Side-chain changes in an antibody Fv against an HTH HARE-type domain protein

The target was an HTH HARE-type domain-containing protein from Actinomycetes.

Target sequence: MPMPPPKASTEGPRDRQVFHEMGQIVRALEARGPQPVDELRSLVGADFWEGDRFESALAFAIADGLVHRGPGGVISPSG

Starting Fv, with VH and VL each numbered sequentially: VH: EVQLVESGGGLVQPGRSLRLSCAASGFDFDESKMNWVRQAPGKGLEWVSGIYSFGGITSYADSVQGRFTISRDNGKNSLYLQMNSLRAEDTALYFCAKTIMRLERRGALDVWGQGTMVTVSS VL: QSELTQPRSVSGSPGQSVTISCTGSSSILGAGSLVHWYQQHPGKAPKLLISGNSYRESGVPDRFSGSKSGNTASLTISGLQAEDEADYYCQSYVASSRKYVFGTGTDVTVL

The two are predicted to dock like this:
């Protein structure tokens, strides 16, 4: 049985996929401006993403300072 | 094998420029957040600049803002640092390093190169 | 200014425990922030030991532990061994400025 490839860190493929999903969120906000979370979800097509992937990618983007959640749940690019 | 290898260091006069390169292998470079970190001789670590693989999103330490430009070529698995208007205080060993992409451990630098030495001296 | 402060040096005999503090402002180490710890032997690149305040990276001995309370993070090395003699750095990421901040560094000596 082949061994899995060595990882650069403790990251797995699902962890690296969240990085791609963060990019989709950031680009959608750059293109459309601030959005309520539900509209942002629709804009990135997250209904076709498994489970909580959108919520995880959004949390990561907020934690990195790329976007922020404002009043009313509106997500905005961070300047 | 996961590897980051820096190159392009050397001896330069103040006011001149250098371009550093970092060649990456053994991981998905185009899905990475990359950084330059420097260490002056006998001193501590100082983060210099960072770049996402998407959106052209970059960040810089105040000490280098406006003088240094970070960039990447995902097709060549390479990270770059263009250093202009070099000063004596820029003398350091320059590492490239990768940010871990786990929310619970976000912001850690899990893979490091061995560094390339930049000496700015008249 | 944007700085994480560590003691310049700590020392201990083999088998003893040492603790390295890392202190910063609430803008760096406030609630929700994460602290990471690196070991650096002379002439070597830094190696990530502890991430996310307390997560021990793969291959790191269980004598290394991390914690964070208030604006202070701590790295503890229990059962100090000769190979633990190195420099140690804390580090955090500041989301509001998108900047990484390293601590001032601590030289650990094994007596």
């Amino acid at each position: 049985m082949p061994m899995p490839p060595p990882k650069a860190s403790t990251e797995g493929p699902r962890d690296r996929q969240v990085f791609h999903e963060m990019g989709q969120i950031v680009r959608a906000l750059e293109a459309r401006g601030p959005q309520p979370v539900d509209e942002l979800r629709s804009l990135v097509g997250a209904d076709f993403w498994e489970g909580d992937r959108f919520e995880s990618a959004l949390a990561f983007a907020i934690a990195d300072g790329l976007v922020h959640r404002g009043p009313g749940g509106v997500i905005s690019p961070s300047g | 094998e996961v590897q980051l290898v820096e190159s392009g260091g050397g001896l330069v006069q103040p006011g001149r420029s250098l371009r550093l390169s970092c060649a990456a292998s053994g991981f998905d470079f185009d899905e990475s957040k990359m950084n330059w970190v420097r260490q002056a001789p006998g001193k501590g670590l100082e983060w210099v600049s960072g770049i996402y693989s998407f959106g052209g999103i970059t960040s810089y330490a105040d000490s280098v803002q406006g003088r240094f430009t970070i960039s990447r070529d995902n097709g060549k698995n390479s990270l770059y640092l263009q250093m202009n208007s070099l000063r004596a205080e820029d003398t350091a060993l320059y590492f490239c390093a990768k940010t871990i992409m786990r929310l619970e451990r976000r912001g850690a630098l899990d893979v490091w190169g061995q560094g390339t030495m930049v000496t700015v001296s008249s | 200014q944007s700085e994480l402060t560590q003691p310049r040096s700590v020392s201990g005999s083999p088998g003893q425990s040492v603790t390295i503090s890392c202190t910063g402002s609430s803008s760096i180490l406030g609630a929700g922030s994460l602290v990471h710890w690196y070991q650096q032997h002379p002439g070597k690149a830094p190696k990530l030991l502890i991430s996310g305040n307390s997560y021990r990276e793969s291959g790191v001995p269980d004598r290394f532990s991390g914690s964070k309370s208030g604006n202070t993070a701590s790295l503890t090395i229990s059962g100090l061994q000769a190979e633990d003699e190195a420099d140690y750095y804390c580090q955090s990421y500041v989301a509001s400025s998108r900047k990484y901040v390293f601590g001032t560094g601590t030289d650990v000596t094994v007596l």

All structures and binding outcomes described here came from computed predictions, not from measurements.

The first variant changed L to F at position 103 of VH, in CDR-H3. Once this change was introduced, the Fv became a tighter binder in the prediction. Leucine had rested against A59 and F60 on a target helix, and phenylalanine kept both partners. The gain probably came from a better fit to the same nonpolar patch, since an aromatic ring offers a broader surface. This variant became the template, the design on which further changes were made.

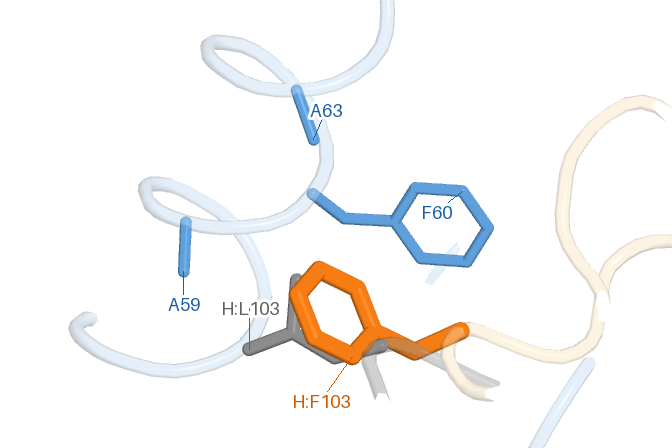
L to F at VH position 103, with the old side chain in gray, the new one in orange and target residues A59, F60 and A63 in blue. Only one of the repeated predictions is pictured each time, with dashes for its possible hydrogen bonds; the text counts only contacts that most of the models share.

Changing S to T at position 58 of VL, in CDR-L2, likely made the Fv neither tighter nor looser in predicted binding. Serine had lain against target K7, whereas threonine formed a hydrogen bond to target S9. One small contact near the target's N-terminus apparently stood in for another, and the template kept serine.

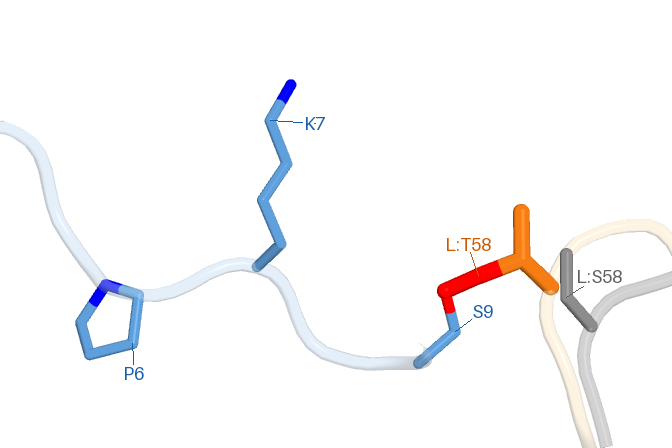
S to T at VL position 58, with target P6, K7 and S9.

The change of Y to A at position 52 of VH, in CDR-H2, greatly weakened predicted binding. Tyrosine had packed against target F19, D64 and L66 while also hydrogen bonding to D64. Alanine has neither a ring nor a hydroxyl, so it presumably did neither job, although the variant could not be placed reliably on the target. It was discarded.

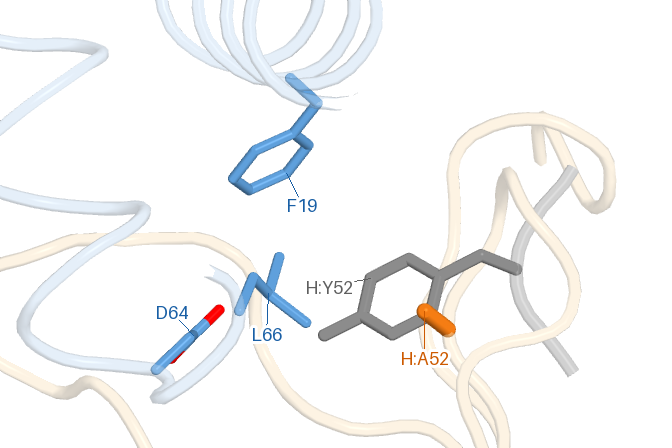
Y to A at VH position 52, with target F19, D64 and L66.

With Y to R at position 52 of VH in place, computed binding was far weaker than for the template. Again, no trustworthy binding geometry emerged. Arginine could in principle pair with target D64, but its flexible, charged side chain was probably a poor substitute for a ring beside target F19 and L66. Tyrosine stayed.

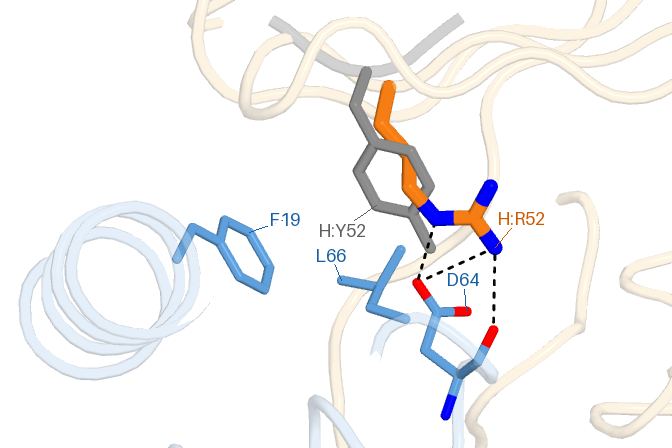
Y to R at VH position 52, shown with target F19, D64 and L66.

For the variant with F to K at position 103 of VH, predicted affinity came out far behind the template's. Lysine still reached target F60 but lost A59, and elsewhere VH Y52 stopped packing against target D64. Setting a charge on a nonpolar patch costs it some of its surrounding water, which plausibly added to the loss of packing. The change was dropped.

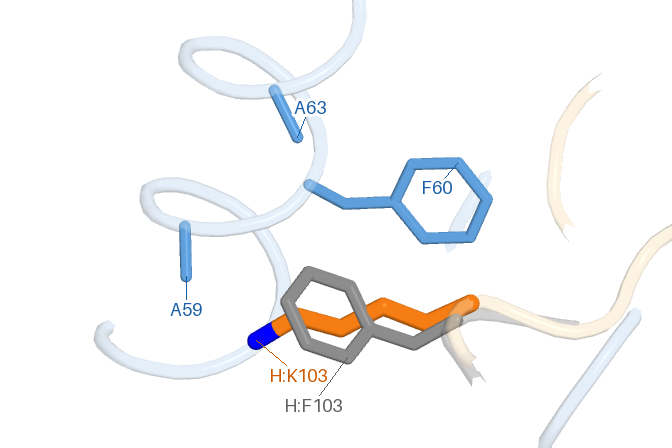
F to K at VH position 103, beside target A59, F60 and A63.

Once F to R at position 103 of VH was introduced, the Fv was predicted to be a weaker binder. Arginine touched both target A59 and F60, as phenylalanine had, although VL R98 lost its hydrogen bond to the backbone of target S78. Reaching the same residues was evidently not enough, perhaps because a charged group suited them less well than a hydrocarbon ring. The template was retained.

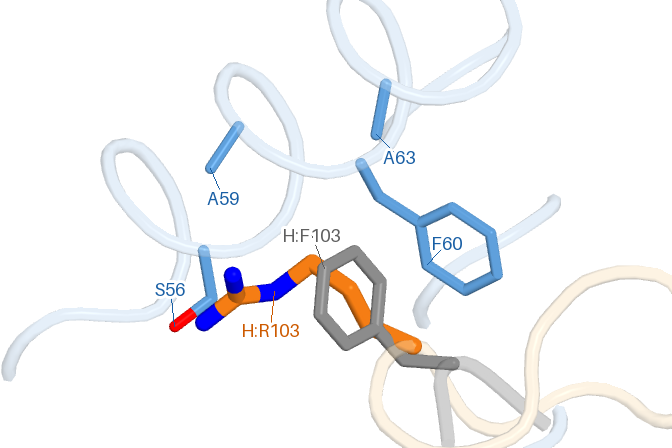
F to R at VH position 103, with target S56, A59, F60 and A63.

Changing F to P at position 103 of VH likely made the Fv a looser binder than the template, as modelled. Proline kept target F60 but not A59. VH Y52 also lost its packing on target D64, and VH D110 was no longer near the like-charged target E11. Proline is nonpolar, but it is short and restricts the backbone, so it may have both covered less surface and disturbed the loop. It was not adopted.

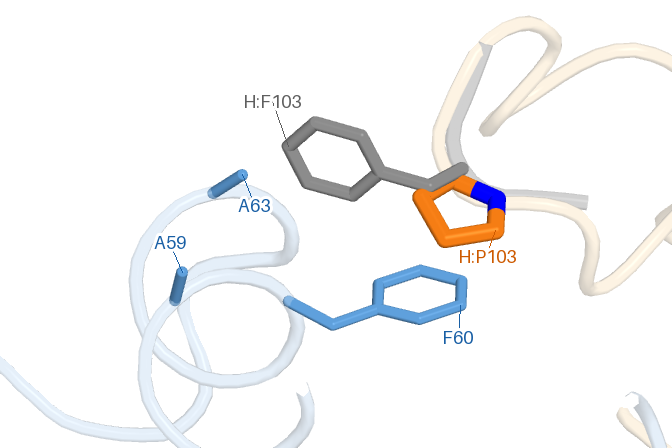
F to P at VH position 103, with target A59, F60 and A63.

The change of F to Q at position 103 of VH weakened predicted binding and was set aside. Glutamine contacted target F60 and gave up A59. Because glutamine is neutral, the result suggested that avoiding charge was insufficient here, and that a broad nonpolar surface mattered.

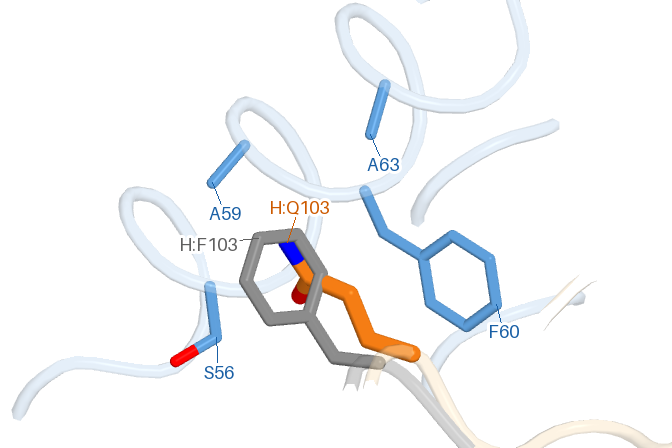
F to Q at VH position 103, beside target S56, A59, F60 and A63.

With S to K at position 58 of VL in place, modelled binding was about the same as for the template. Lysine leaned on target S9, whereas serine had met K7. The added charge found no salt-bridge partner, and serine was kept.

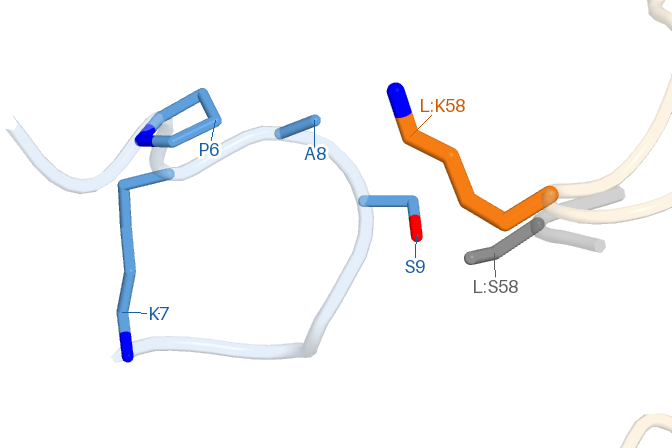
S to K at VL position 58, with target P6, K7, A8 and S9.

For the variant with K to Y at position 98 of VH, in CDR-H3, predicted affinity came out even with the template's. Lysine had formed a salt bridge with target E11, while tyrosine only grazed target R16. The backbone hydrogen bond from VH M101 to target E11 and the salt bridge from VH R102 to target D15 also disappeared. In return, VH I57 gained contact with target V26, and VH D110 no longer sat close to the negative charge of E11. These effects may have offset one another. The template kept lysine.

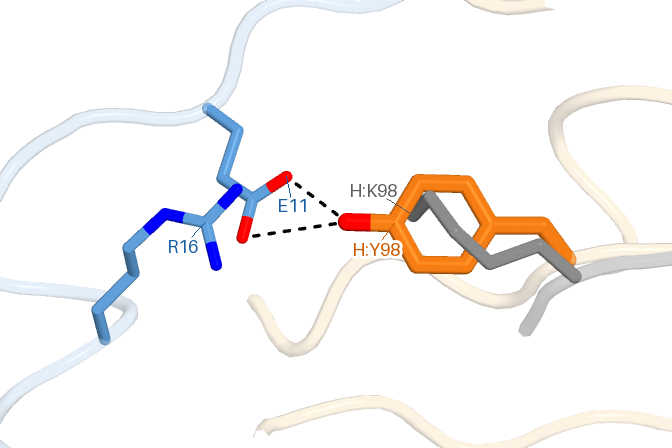
K to Y at VH position 98, with target E11 and R16.

Once I to M at position 100 of VH was introduced in CDR-H3, the Fv was computed to bind neither more tightly nor more weakly. Isoleucine had only brushed target S9 and E11 in this comparison, and the longer methionine settled against E11. Nonpolar contact with a charged loop residue probably offered little, and the change was not carried forward.

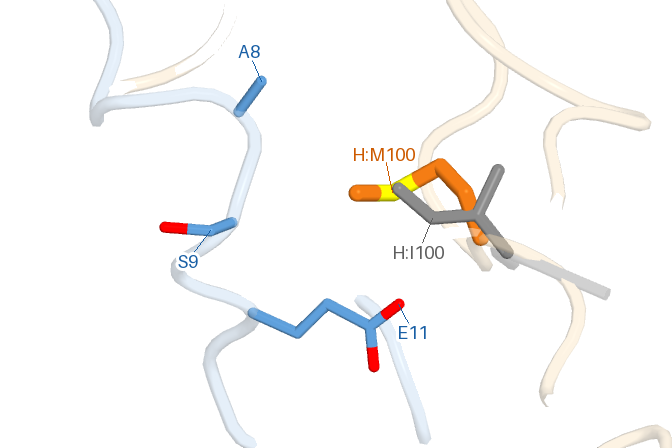
I to M at VH position 100, near target A8, S9 and E11.

Changing R to F at position 106 of VH, also in CDR-H3, likely made the Fv a much looser binder than the template, according to the prediction. Arginine had lain against target F60 and A63, but phenylalanine met only A63. The reach of arginine may have mattered, as may its positive charge near an acidic part of the target, and this variant did not separate the two. Arginine remained.

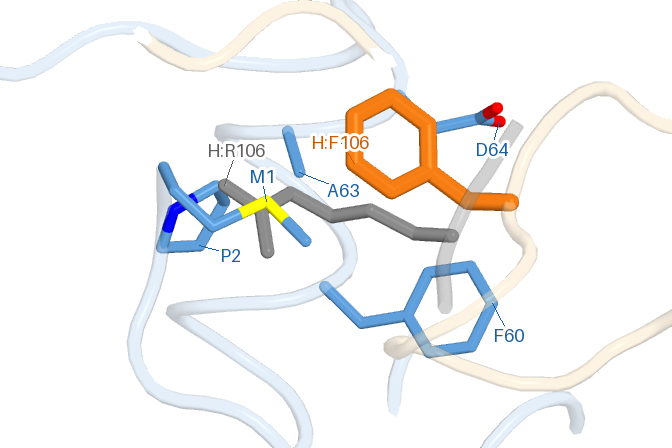
R to F at VH position 106, with target M1, P2, F60, A63 and D64.

The change of Y to I at position 55 of VL, in CDR-L2, left predicted binding essentially unchanged. Tyrosine had rested on target K7 and hydrogen bonded to the backbone of target A8, while isoleucine made no persistent contact. That both interactions could go without clear cost suggested that this N-terminal stretch contributed little. The template stayed as it was.

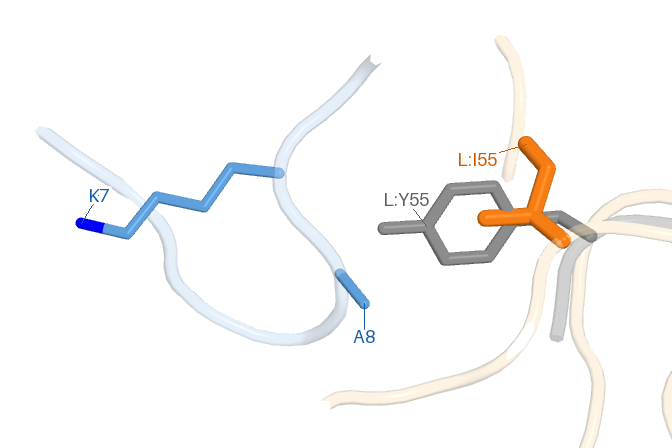
Y to I at VL position 55, with target K7 and A8.

With Y to R at position 93 of VL in place, in CDR-L3, expected binding was about the same as for the template. Both side chains packed against target D64, but the hydrogen bond moved from the backbone of D64 to that of target A63. The Fv shifted on the target, and VL R98 lost its bond to the backbone of target S78. The altered arrangement seemed to serve about as well, and tyrosine was retained.

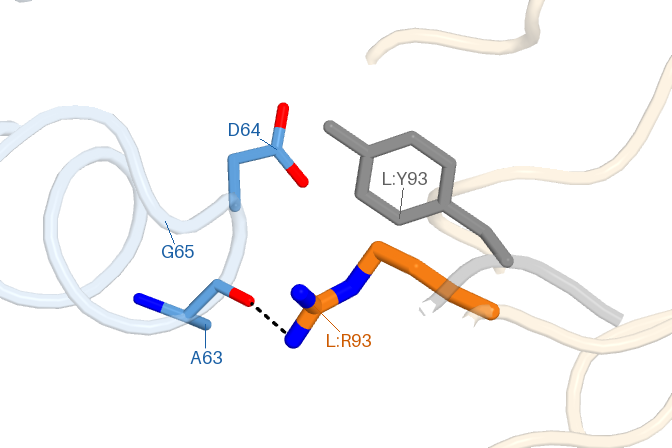
Y to R at VL position 93, beside target A63, D64 and G65.

For the variant with S to E at position 58 of VL, computed affinity came out level with the template's. Serine's contact with target K7 gave way to a glancing touch on target P6. Neutral, positive and negative side chains had all fared alike, as would be expected at a peripheral position. Serine again stayed.

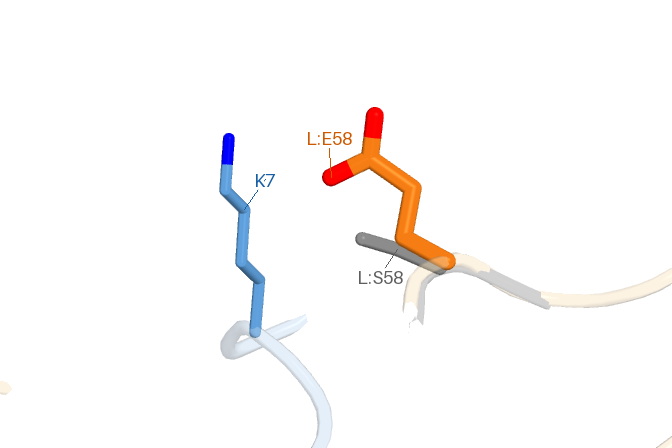
S to E at VL position 58, with target K7 and the old binder superimposed on the new pose.

Once F to E at position 103 of VH was introduced, the Fv became a weaker binder in the model. Glutamate held on to target F60 but lost A59. Charges of both signs had thus fallen behind phenylalanine, which pointed to a preference for nonpolar packing on this patch. The change was rejected.

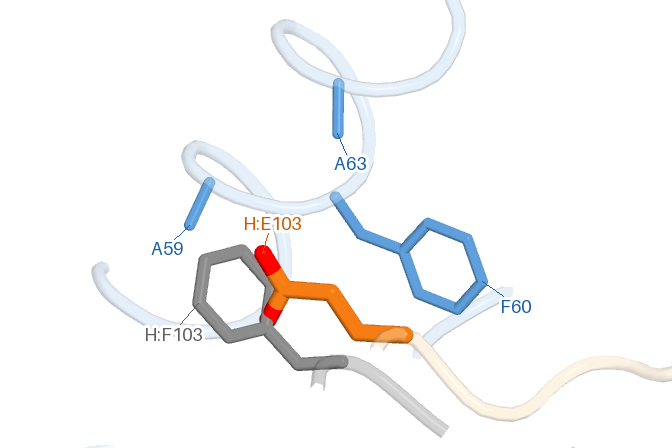
F to E at VH position 103, with target A59, F60 and A63.

Changing G to A at position 55 of VH, in CDR-H2, likely made the Fv a tighter binder than the template, as computed. Glycine had made no lasting contact, whereas alanine lightly touched V26, R27 and E30 on a target helix. Such faint contacts hardly explained the gain by themselves. The methyl group may have filled a small gap or made the loop less flexible. This variant, which also carried VH F103, became the template.

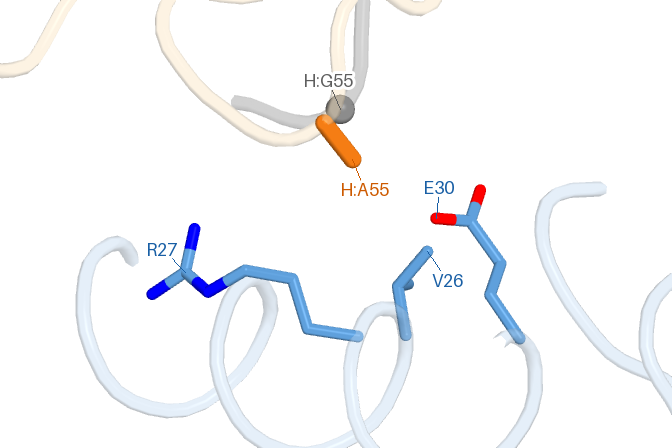
G to A at VH position 55, with target V26, R27 and E30.

The change of S to A at position 32 of VH, in CDR-H1, weakened predicted binding relative to the new template. Serine had only skimmed target F19, and alanine had no stable contact. The larger differences lay elsewhere: VH E31 lost its hydrogen bond to target H20, and VH M101 left target M22 and F60 and met R16 instead. The serine hydroxyl may therefore have helped to position other binding residues. Serine was kept.

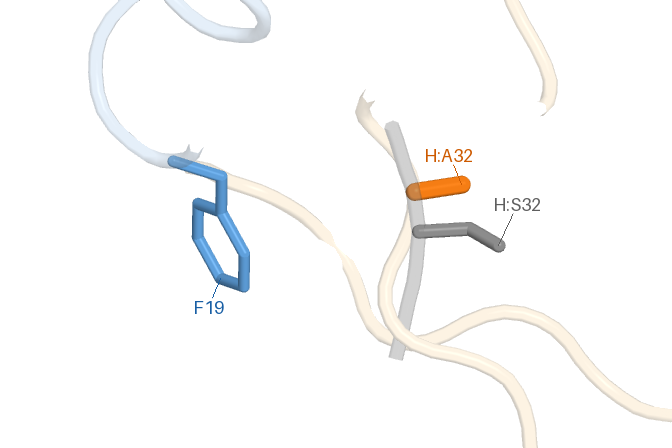
S to A at VH position 32, with target F19.

The best design overall carried two changes, both in VH: L to F at position 103 and G to A at position 55. It was predicted to bind far better than the starting Fv, and its interface was modelled with moderate confidence.

Final Fv: VH: EVQLVESGGGLVQPGRSLRLSCAASGFDFDESKMNWVRQAPGKGLEWVSGIYSFAGITSYADSVQGRFTISRDNGKNSLYLQMNSLRAEDTALYFCAKTIMRFERRGALDVWGQGTMVTVSS VL: QSELTQPRSVSGSPGQSVTISCTGSSSILGAGSLVHWYQQHPGKAPKLLISGNSYRESGVPDRFSGSKSGNTASLTISGLQAEDEADYYCQSYVASSRKYVFGTGTDVTVL

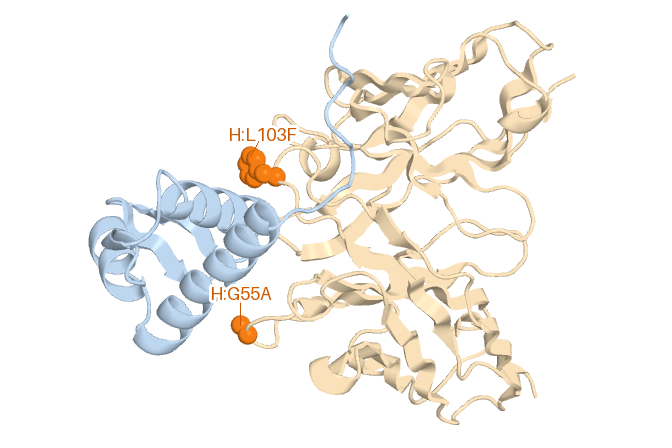
The whole final complex, with the target in pale blue, the Fv in pale orange and the side chains that differ from the start as orange spheres.

The predictions favored a binder that covered the target's nonpolar helical surfaces with aromatic rings. VH position 103 did best with phenylalanine, which lay against target A59, F60 and A63 in the final model. VH position 52 favored tyrosine, which combined packing on target F19 and L66 with a hydrogen bond to D64. The long arginine at VH 106, alanine at VH 55 and serine at VH 32 were each preferred to the one alternative compared. VH F54 and M101 added nonpolar packing, and VH K33 and R102 formed salt bridges with target D64 and D15, respectively, although none of these four was varied.

The changes to avoid, by the same predictions, were charged or polar residues or proline at VH 103, alanine or arginine at VH 52, phenylalanine at VH 106 and loss of the hydroxyl at VH 32. VL positions 55, 58 and 93 and VH positions 98 and 100 tolerated the changes tried but gained nothing from them. Contacts with the target's N-terminal stretch thus appeared to count for less than a close fit to its helices.